The starting design is a 124-residue nanobody set against a helical target known as Tail protein, with its CDR2 and CDR3 loops forming the interface. All structures and outcomes here come from computer prediction, and none has been tested experimentally.

Target sequence: MTDLEMIGQAYVEWYHCNDKIHTVYEELKSHMEDSSPTITDYTDESFKNTLSLLSEKMLNCLHEATQAYDELNGLMLNYLIKQAS

Starting nanobody: QVQLVESGGGLVQAGDSLRLACAASGITFSDYAMGWFRQAPGKEREYIARISRSGYSTYYADSVKGRYTISRDNAKNTAYLQMNSLKPEDTANYYCAASKYSVGFSNEEYIDYWGQGTQVTVSS

Backbone model:
């Protein structure tokens, strides 16, 4: 795999991470919107547990996206340095 | 000094399971993606699996997908390869590797450290 092909693959990985973030955001939004304030007991352990799991999933996706961006940036910089020598 | 030490290899029968471990020292383990390669006699080294720094993202070659599972324990500085439903064609010397880039295992120039290897032999 060439350096340009590796940069391309790193870009695809980063793009996929952003797609996951969107998916988790929609899950969180749905959980909050589908819970009626007049019916839903927000102190209920089941509701709180689901919110906590989705929040942790979001934090994991954000962490992965940050790592993917750092890798992409590092590969692009390495390529540019190689081109200048 | 950086070391990656593989363990868990051996002689097993077809259909058996085996778990390899790769213990790392001399690096900040959580800053590295971890990968596994294998090389059968007379063949080129094959990239078979990798796991991202966080452990959340994995890749498997088609030859092992569904049978092998890569994992890591950052508290123990160790990566693992669980190998199930082993076949005679899985017989190889297995190497762990570390790279700062999760996509770096597709080009060995980007691999920062290699283990010495552990032999897995699967008899029919």
């Amino acid at each position: 795999m060439t350096d340009l092909e590796m940069i391309g693959q790193a870009y695809v990985e980063w793009y996929h991470c952003n797609d996951k973030i969107h998916t988790v955001y929609e899950e969180l939004k749905s959980h909050m919107e589908d819970s009626s304030p007049t019916i839903t007991d927000y102190t209920d352990e089941s509701f709180k547990n689901t919110l906590s799991l989705l929040s942790e999933k979001m934090l994991n996706c954000l962490h992965e996206a940050t790592q993917a961006y750092d890798e992409l940036n590092g590969l692009m910089l390495n390529y540019l340095i190689k081109q200048a020598s | 000094q950086v070391q990656l030490v593989e363990s868990g290899g051996g002689l097993v029968q077809a259909g058996d399971s085996l778990r390899l471990a790769c213990a790392a020292s001399g690096i900040t383990f959580s800053d590295y993606a971890m990968g596994w390669f294998r090389q059968a006699p007379g063949k080129e080294r094959e990239y078979i699996a990798r796991i991202s720094r966080s452990g959340y993202s994995t890749y498997y070659a088609d030859s092992v997908k569904g049978r092998y599972t890569i994992s890591r324990d950052n508290a123990k500085n160790t990566a693992y390869l669980q190998m199930n439903s082993l076949k005679p064609e899985d017989t190889a010397n297995y190497y762990c590797a570390a790279s700062k880039y999760s996509v770096g295992f597709s080009n060995e120039e980007y691999i920062d450290y290699w283990g010495q290897g552990t032999q897995v032999t699967v008899s029919s």

Residues are numbered sequentially along each chain, not by an antibody scheme. In CDR2, Arg50 forms a salt bridge with the target's Glu13, while Arg53, Tyr56 and Ser57 meet its Gln67 and Glu64. CDR3 spans the target's N-terminal stretch and a helical face running from Glu71 to Lys82. Each variant is compared with the template, the best design so far. Changes are always in the nanobody, and the partners named for them belong to the target.

The first variant has glutamate in place of Tyr56, proline in place of Ser106 and glutamate in place of Tyr110. Tyr56 rests on Glu64 and Ser106 on Met1, while Tyr110 hydrogen-bonds to Asp3 and Asn78 and lies against Met6 and Leu75. The result is a large predicted loss, with no reliable pose from which to read contacts. Both glutamates would bring negative charge near acidic residues, a plausible cause.

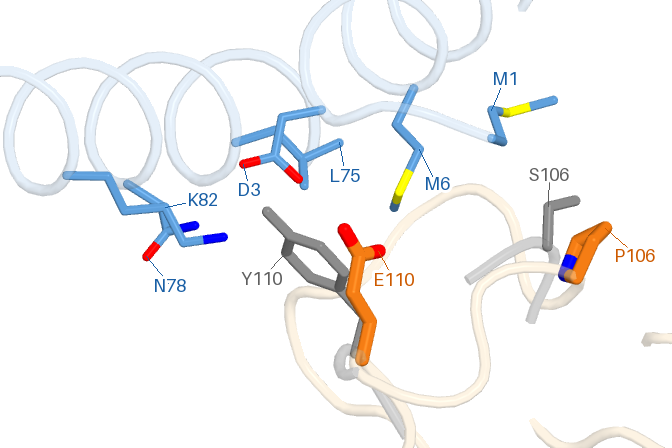
Glutamate at 110 and proline at 106, overlaid on the template's pose near Met1, Asp3 and Leu75, with old side chains gray, new ones orange and target residues blue. Only one of the repeated predictions is pictured each time, with dashes for its possible hydrogen bonds; the discussion ignores those that don't recur across predictions.

Next comes tyrosine in place of each of Ser102, Val103 and Ser106. Ser102 hydrogen-bonds to Glu71, Val103 nestles against Gln9 and Ala10, and Ser106 touches Met1. This variant ranks worse and its placement is uncertain. Three new rings may be more than the loop can accommodate.

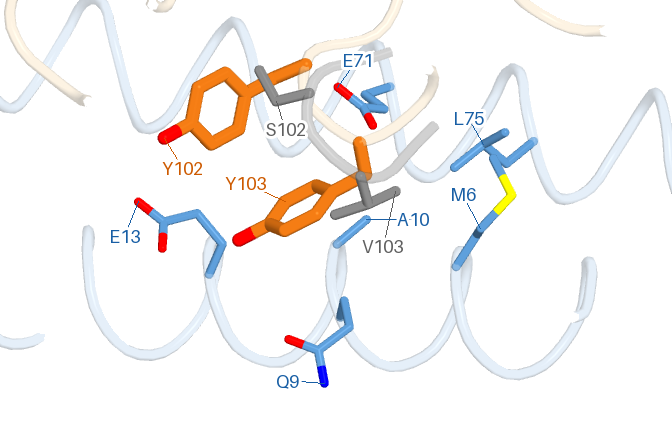
Tyrosines at 102 and 103, with the target's Gln9, Ala10 and Glu71.

Another variant puts leucine in place of Val103, phenylalanine in place of Gly104 and aspartate in place of Ser106. The old residues meet Gln9 and Ala10, graze Met6, and touch Met1, respectively. The modelled interaction gets much weaker, leaving no dependable pose. Crowding is one possibility, and glycine may also permit a backbone turn that other residues resist.

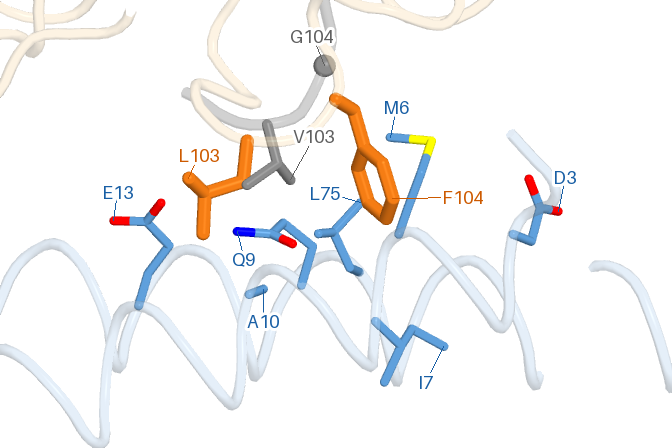
Leucine at 103 and phenylalanine at 104, overlaid on the template's pose near Met6, Gln9 and Ala10.

Tyrosine in place of Arg53 comes with isoleucine in place of Tyr101 and valine in place of Tyr110. Arg53 leans on Gln67, Tyr101 covers Glu71, Gly74 and Leu75, and Tyr110 also reaches Leu75. The set is predicted to destabilize the complex greatly. The pose is unresolved, but short branched side chains probably cannot cover the surface the two rings do.

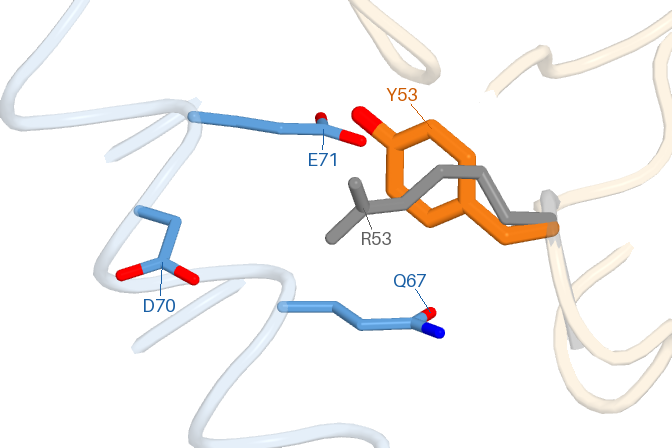
Tyrosine at 53, overlaid on the template's pose beside Gln67, Asp70 and Glu71.

The following variant has asparagine in place of Ser54, proline in place of Tyr56 and asparagine in place of Lys100. Ser54 brushes His63, Glu64 and Gln67, Tyr56 rests on Glu64, and Lys100 skims Glu71. It ranks worse, with no trustworthy placement. Proline may distort CDR2, and losing lysine removes positive charge near an acidic surface.

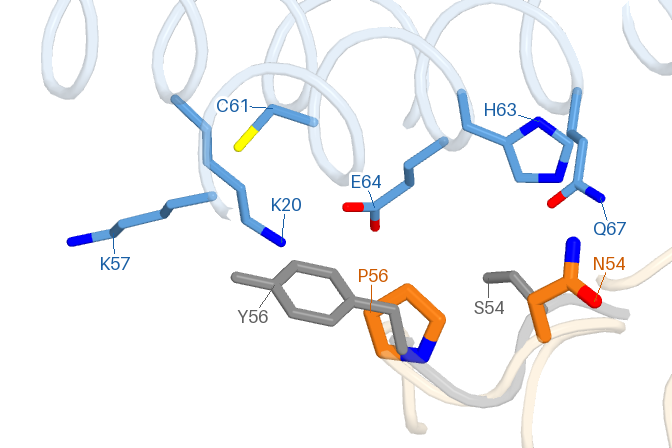
Proline at 56 and asparagine at 54, near Lys20, His63 and Glu64.

Asparagine in place of Arg50 and valine in place of Asn107 alter two polar contacts: the salt bridge to Glu13, and a hydrogen bond to the Met1 backbone made beside Met6. A predicted loss follows. The geometry is uncertain, but asparagine has no charge to offer, and valine's side chain cannot hydrogen-bond.

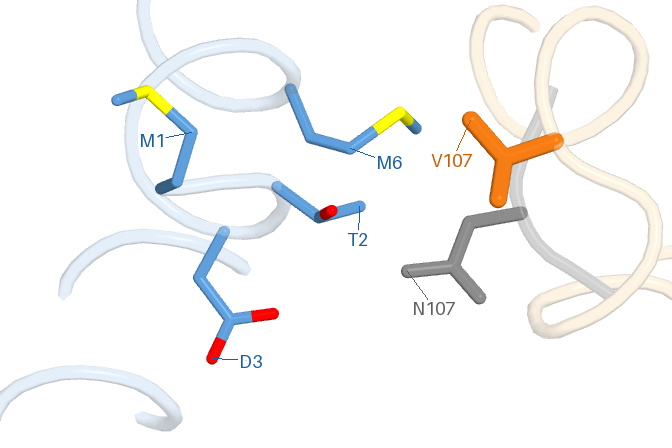
Valine at 107, with the target's Met1, Asp3 and Met6.

Now leucine goes in place of Ser54, arginine in place of Ser106 and histidine in place of Tyr110. The serines sit by Glu64 and Met1, respectively, and the tyrosine links Asp3 and Asn78. The modelled interaction gets weaker and no clear pose emerges. Histidine may fall short of tyrosine's partners, though its effect cannot be separated from the others.

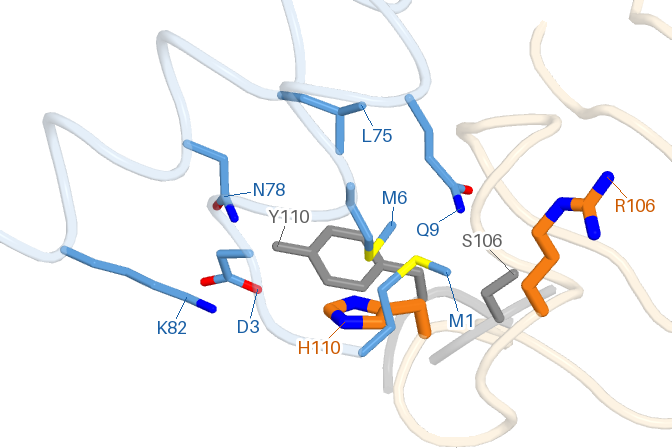
Histidine at 110 and arginine at 106, near Met1, Asp3 and Asn78.

Alanine in place of Val103 is paired with aspartate in place of Asn107, changing the residues that meet Gln9 and Ala10, and Met1 and Met6. The pair is predicted to destabilize the complex, and the pose is doubtful. Alanine offers less nonpolar surface, while aspartate keeps asparagine's shape but loses its side-chain hydrogen-bond donor.

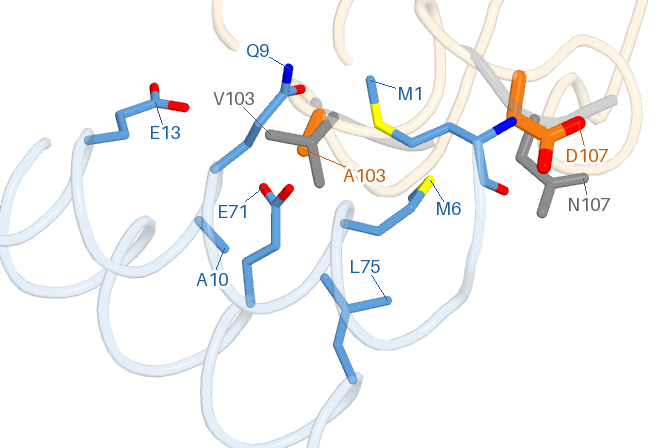
Alanine at 103 and aspartate at 107, near Met1, Met6 and Ala10.

The next combination is valine in place of Tyr101, threonine in place of Val103 and histidine in place of Tyr110. The tyrosines both touch Leu75, and Val103 lies against Gln9 and Ala10. It ranks far worse and cannot be placed reliably. Each new residue is smaller or more polar, so reduced hydrophobic contact is a reasonable guess.

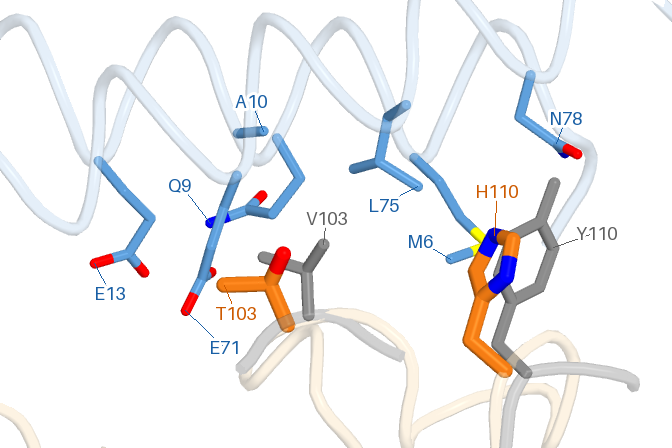
Threonine at 103 and histidine at 110, overlaid on the template's pose near Met6, Ala10 and Leu75.

Aspartate in place of Ser57 and alanine in place of Ser102 change residues that hydrogen-bond to Glu64 and Glu71, respectively. The outcome is a predicted loss, with the binding geometry unsettled. Aspartate may be repelled by Glu64, and alanine lacks the hydroxyl that Ser102 offers Glu71.

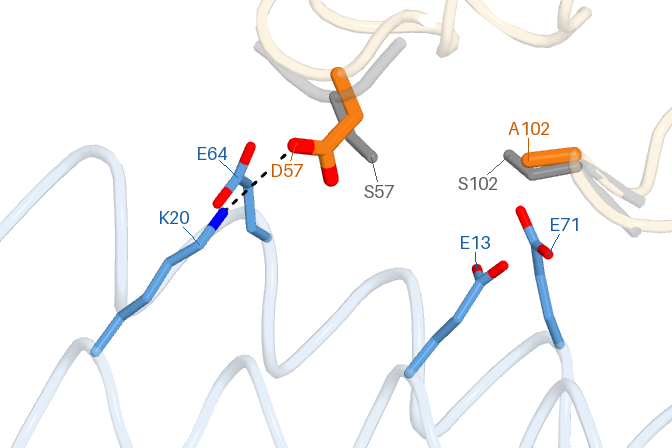
Aspartate at 57 and alanine at 102, with Glu13, Glu64 and Glu71.

Leucine in place of Val103 and phenylalanine in place of Gly104 return, now with aspartate in place of Asn107. The original residues line the stretch from Met1 to Ala10. The modelled interaction becomes much weaker, with no credible pose. Both variants sharing this bulky pair fare badly, which suggests limited room, although each also adds an aspartate.

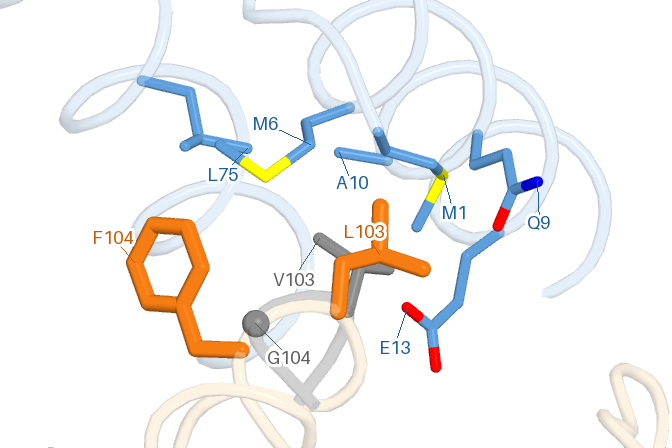
Leucine at 103 and phenylalanine at 104, near Met6, Gln9 and Ala10.

Leucine in place of Gly104 accompanies tyrosine in place of Asn107. Both old residues touch Met6, the glycine only lightly, and the asparagine also bonds to the Met1 backbone. This variant ranks worse. Its contacts cannot be read with confidence, but extra bulk near Met6 may again be responsible.

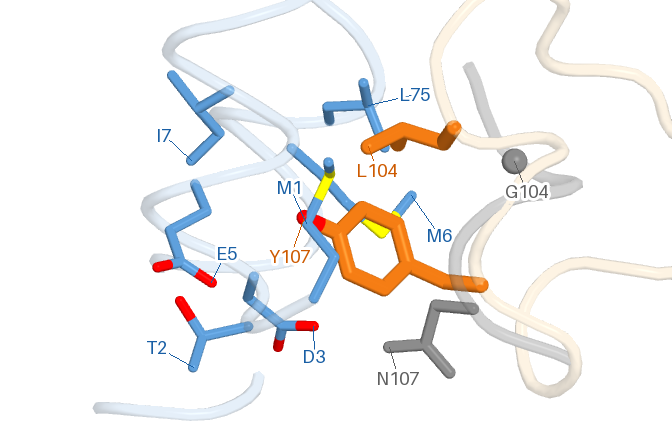
Tyrosine at 107 and leucine at 104, overlaid on the template's pose near Met1, Asp3 and Met6.

Glycine in place of Ser57 and arginine in place of Ser102 revisit the residues that hydrogen-bond to Glu64 and Glu71. The result is a large predicted gain, and this variant becomes the template. Gly57 keeps the backbone hydrogen bond to Glu64. Arg102 keeps the one to Glu71, forms salt bridges with Glu64 and Glu71, and lies against Glu13 and Ala68. A long, positive side chain amid these glutamates is the likeliest explanation, though neither change is tested alone.

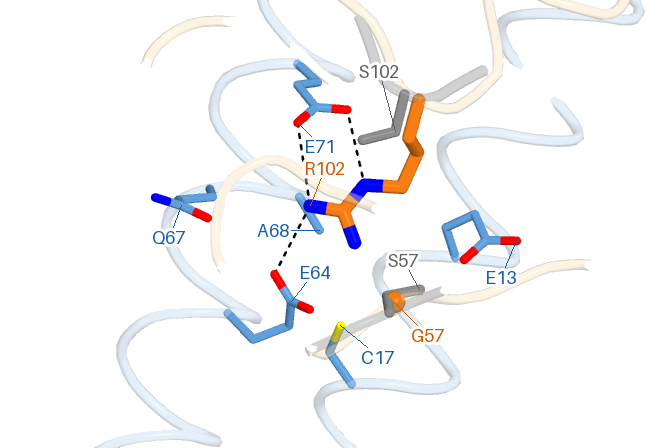
Arginine at 102 and glycine at 57, with Glu13, Glu64, Ala68 and Glu71.

On this template come arginine in place of Gly57, glycine in place of Tyr101 and glycine in place of Ser106. Gly57 bonds to Glu64 and Ser106 touches Met1, while Tyr101 covers Glu71, Gly74 and Leu75 and here hydrogen-bonds to Asn78. The changes are predicted to destabilize the complex severely, and the pose becomes unreliable. Removing the ring probably exposes Leu75, and two more glycines could loosen CDR3.

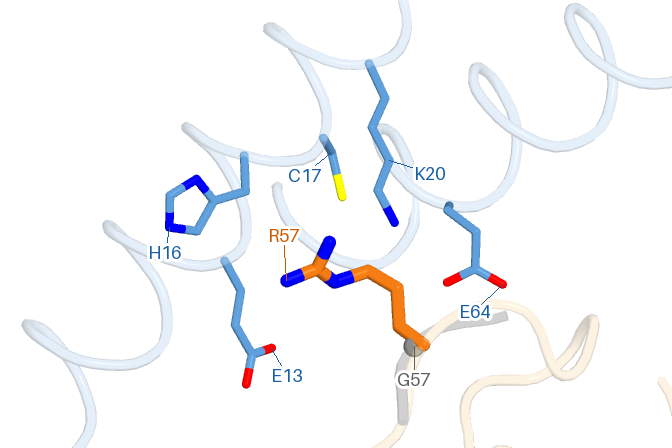
Arginine at 57, near the target's Glu13, Lys20 and Glu64.

The same template next receives leucine in place of Ser54, leucine in place of Tyr56 and tyrosine in place of Ser106. Here Ser54 hydrogen-bonds to Glu64, Tyr56 bonds to Asn60 and rests on Glu64, and Ser106 touches Met1. The modelled interaction gets stronger, making this the new template. Leu54 lies against His63, Glu64 and Gln67. Leu56 contacts Asn60 and Glu64, and its backbone hydrogen-bonds to Lys20. Tyr106 reaches Gln9 as well as Met1. Broader packing seems to outweigh the lost hydrogen bonds. Leu54 and Tyr106 each appeared earlier in a losing variant, so companion changes or the different template probably mattered.

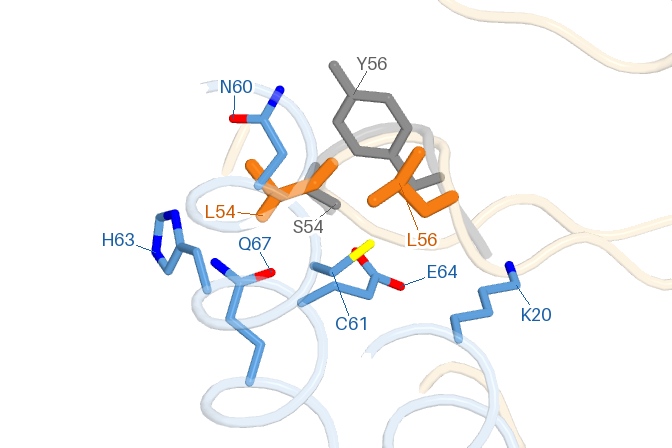
Leucines at 54 and 56, with Lys20, Asn60, His63, Glu64 and Gln67.

Glycine in place of Leu54, phenylalanine in place of Leu56 and aspartate in place of Tyr101 follow. The leucines cover the helix from Asn60 to Gln67, and the tyrosine covers Glu71, Gly74 and Leu75. The variant ranks far worse, without a convincing pose. Glycine gives up packing, and aspartate would put negative charge beside Glu71; either could contribute.

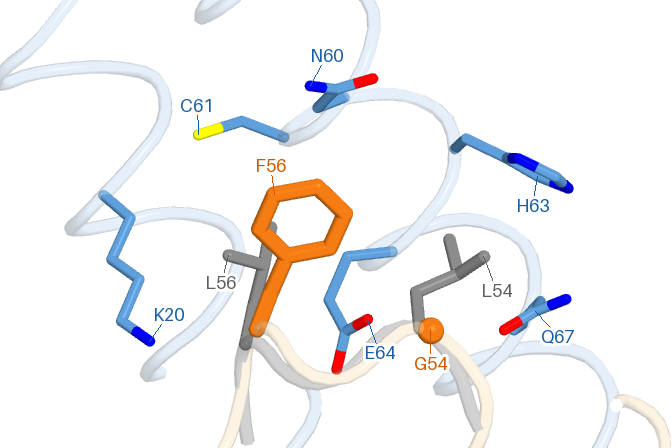
Glycine at 54 and phenylalanine at 56, overlaid on the template's pose near Asn60, His63 and Glu64.

The best design is therefore the standing template, which carries Leu54, Leu56, Gly57, Arg102 and Tyr106. It ranks far better than the start, and its predicted interface is moderately confident.

Final nanobody: QVQLVESGGGLVQAGDSLRLACAASGITFSDYAMGWFRQAPGKEREYIARISRLGLGTYYADSVKGRYTISRDNAKNTAYLQMNSLKPEDTANYYCAASKYRVGFYNEEYIDYWGQGTQVTVSS

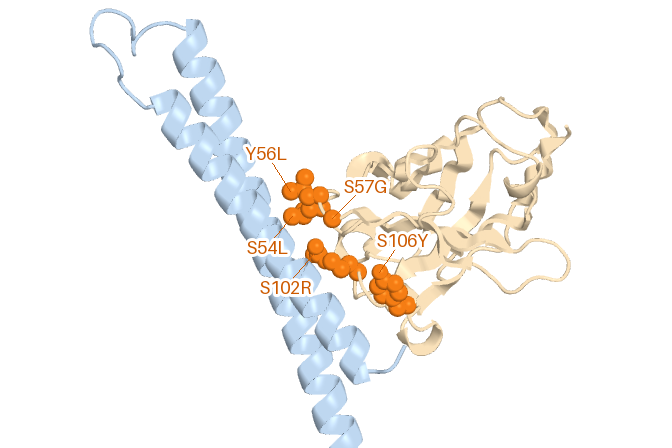
The whole final complex, with the target pale blue, the nanobody pale orange and side chains that differ from the start as orange spheres.

Against this target, the predictions favor positive charge facing the cluster of Glu13, Glu64 and Glu71, supplied by the nanobody's Arg50, Arg53 and Arg102. They favor tyrosines at 101 and 110 over the target's Leu75: every variant replacing either ranks worse, and those replacing Tyr101 far worse. Leucines at 54 and 56 and glycine at 57 appear to suit the helix around Glu64, and there is room for tyrosine at 106. Along the target's N-terminal stretch, the predictions favor keeping compact Val103, flexible Gly104 and hydrogen-bonding Asn107. They disfavor new acidic side chains, prolines in the binding loops and extra bulk at 103 and 104. Because changes always come in groups, these preferences are inferences from recurring patterns.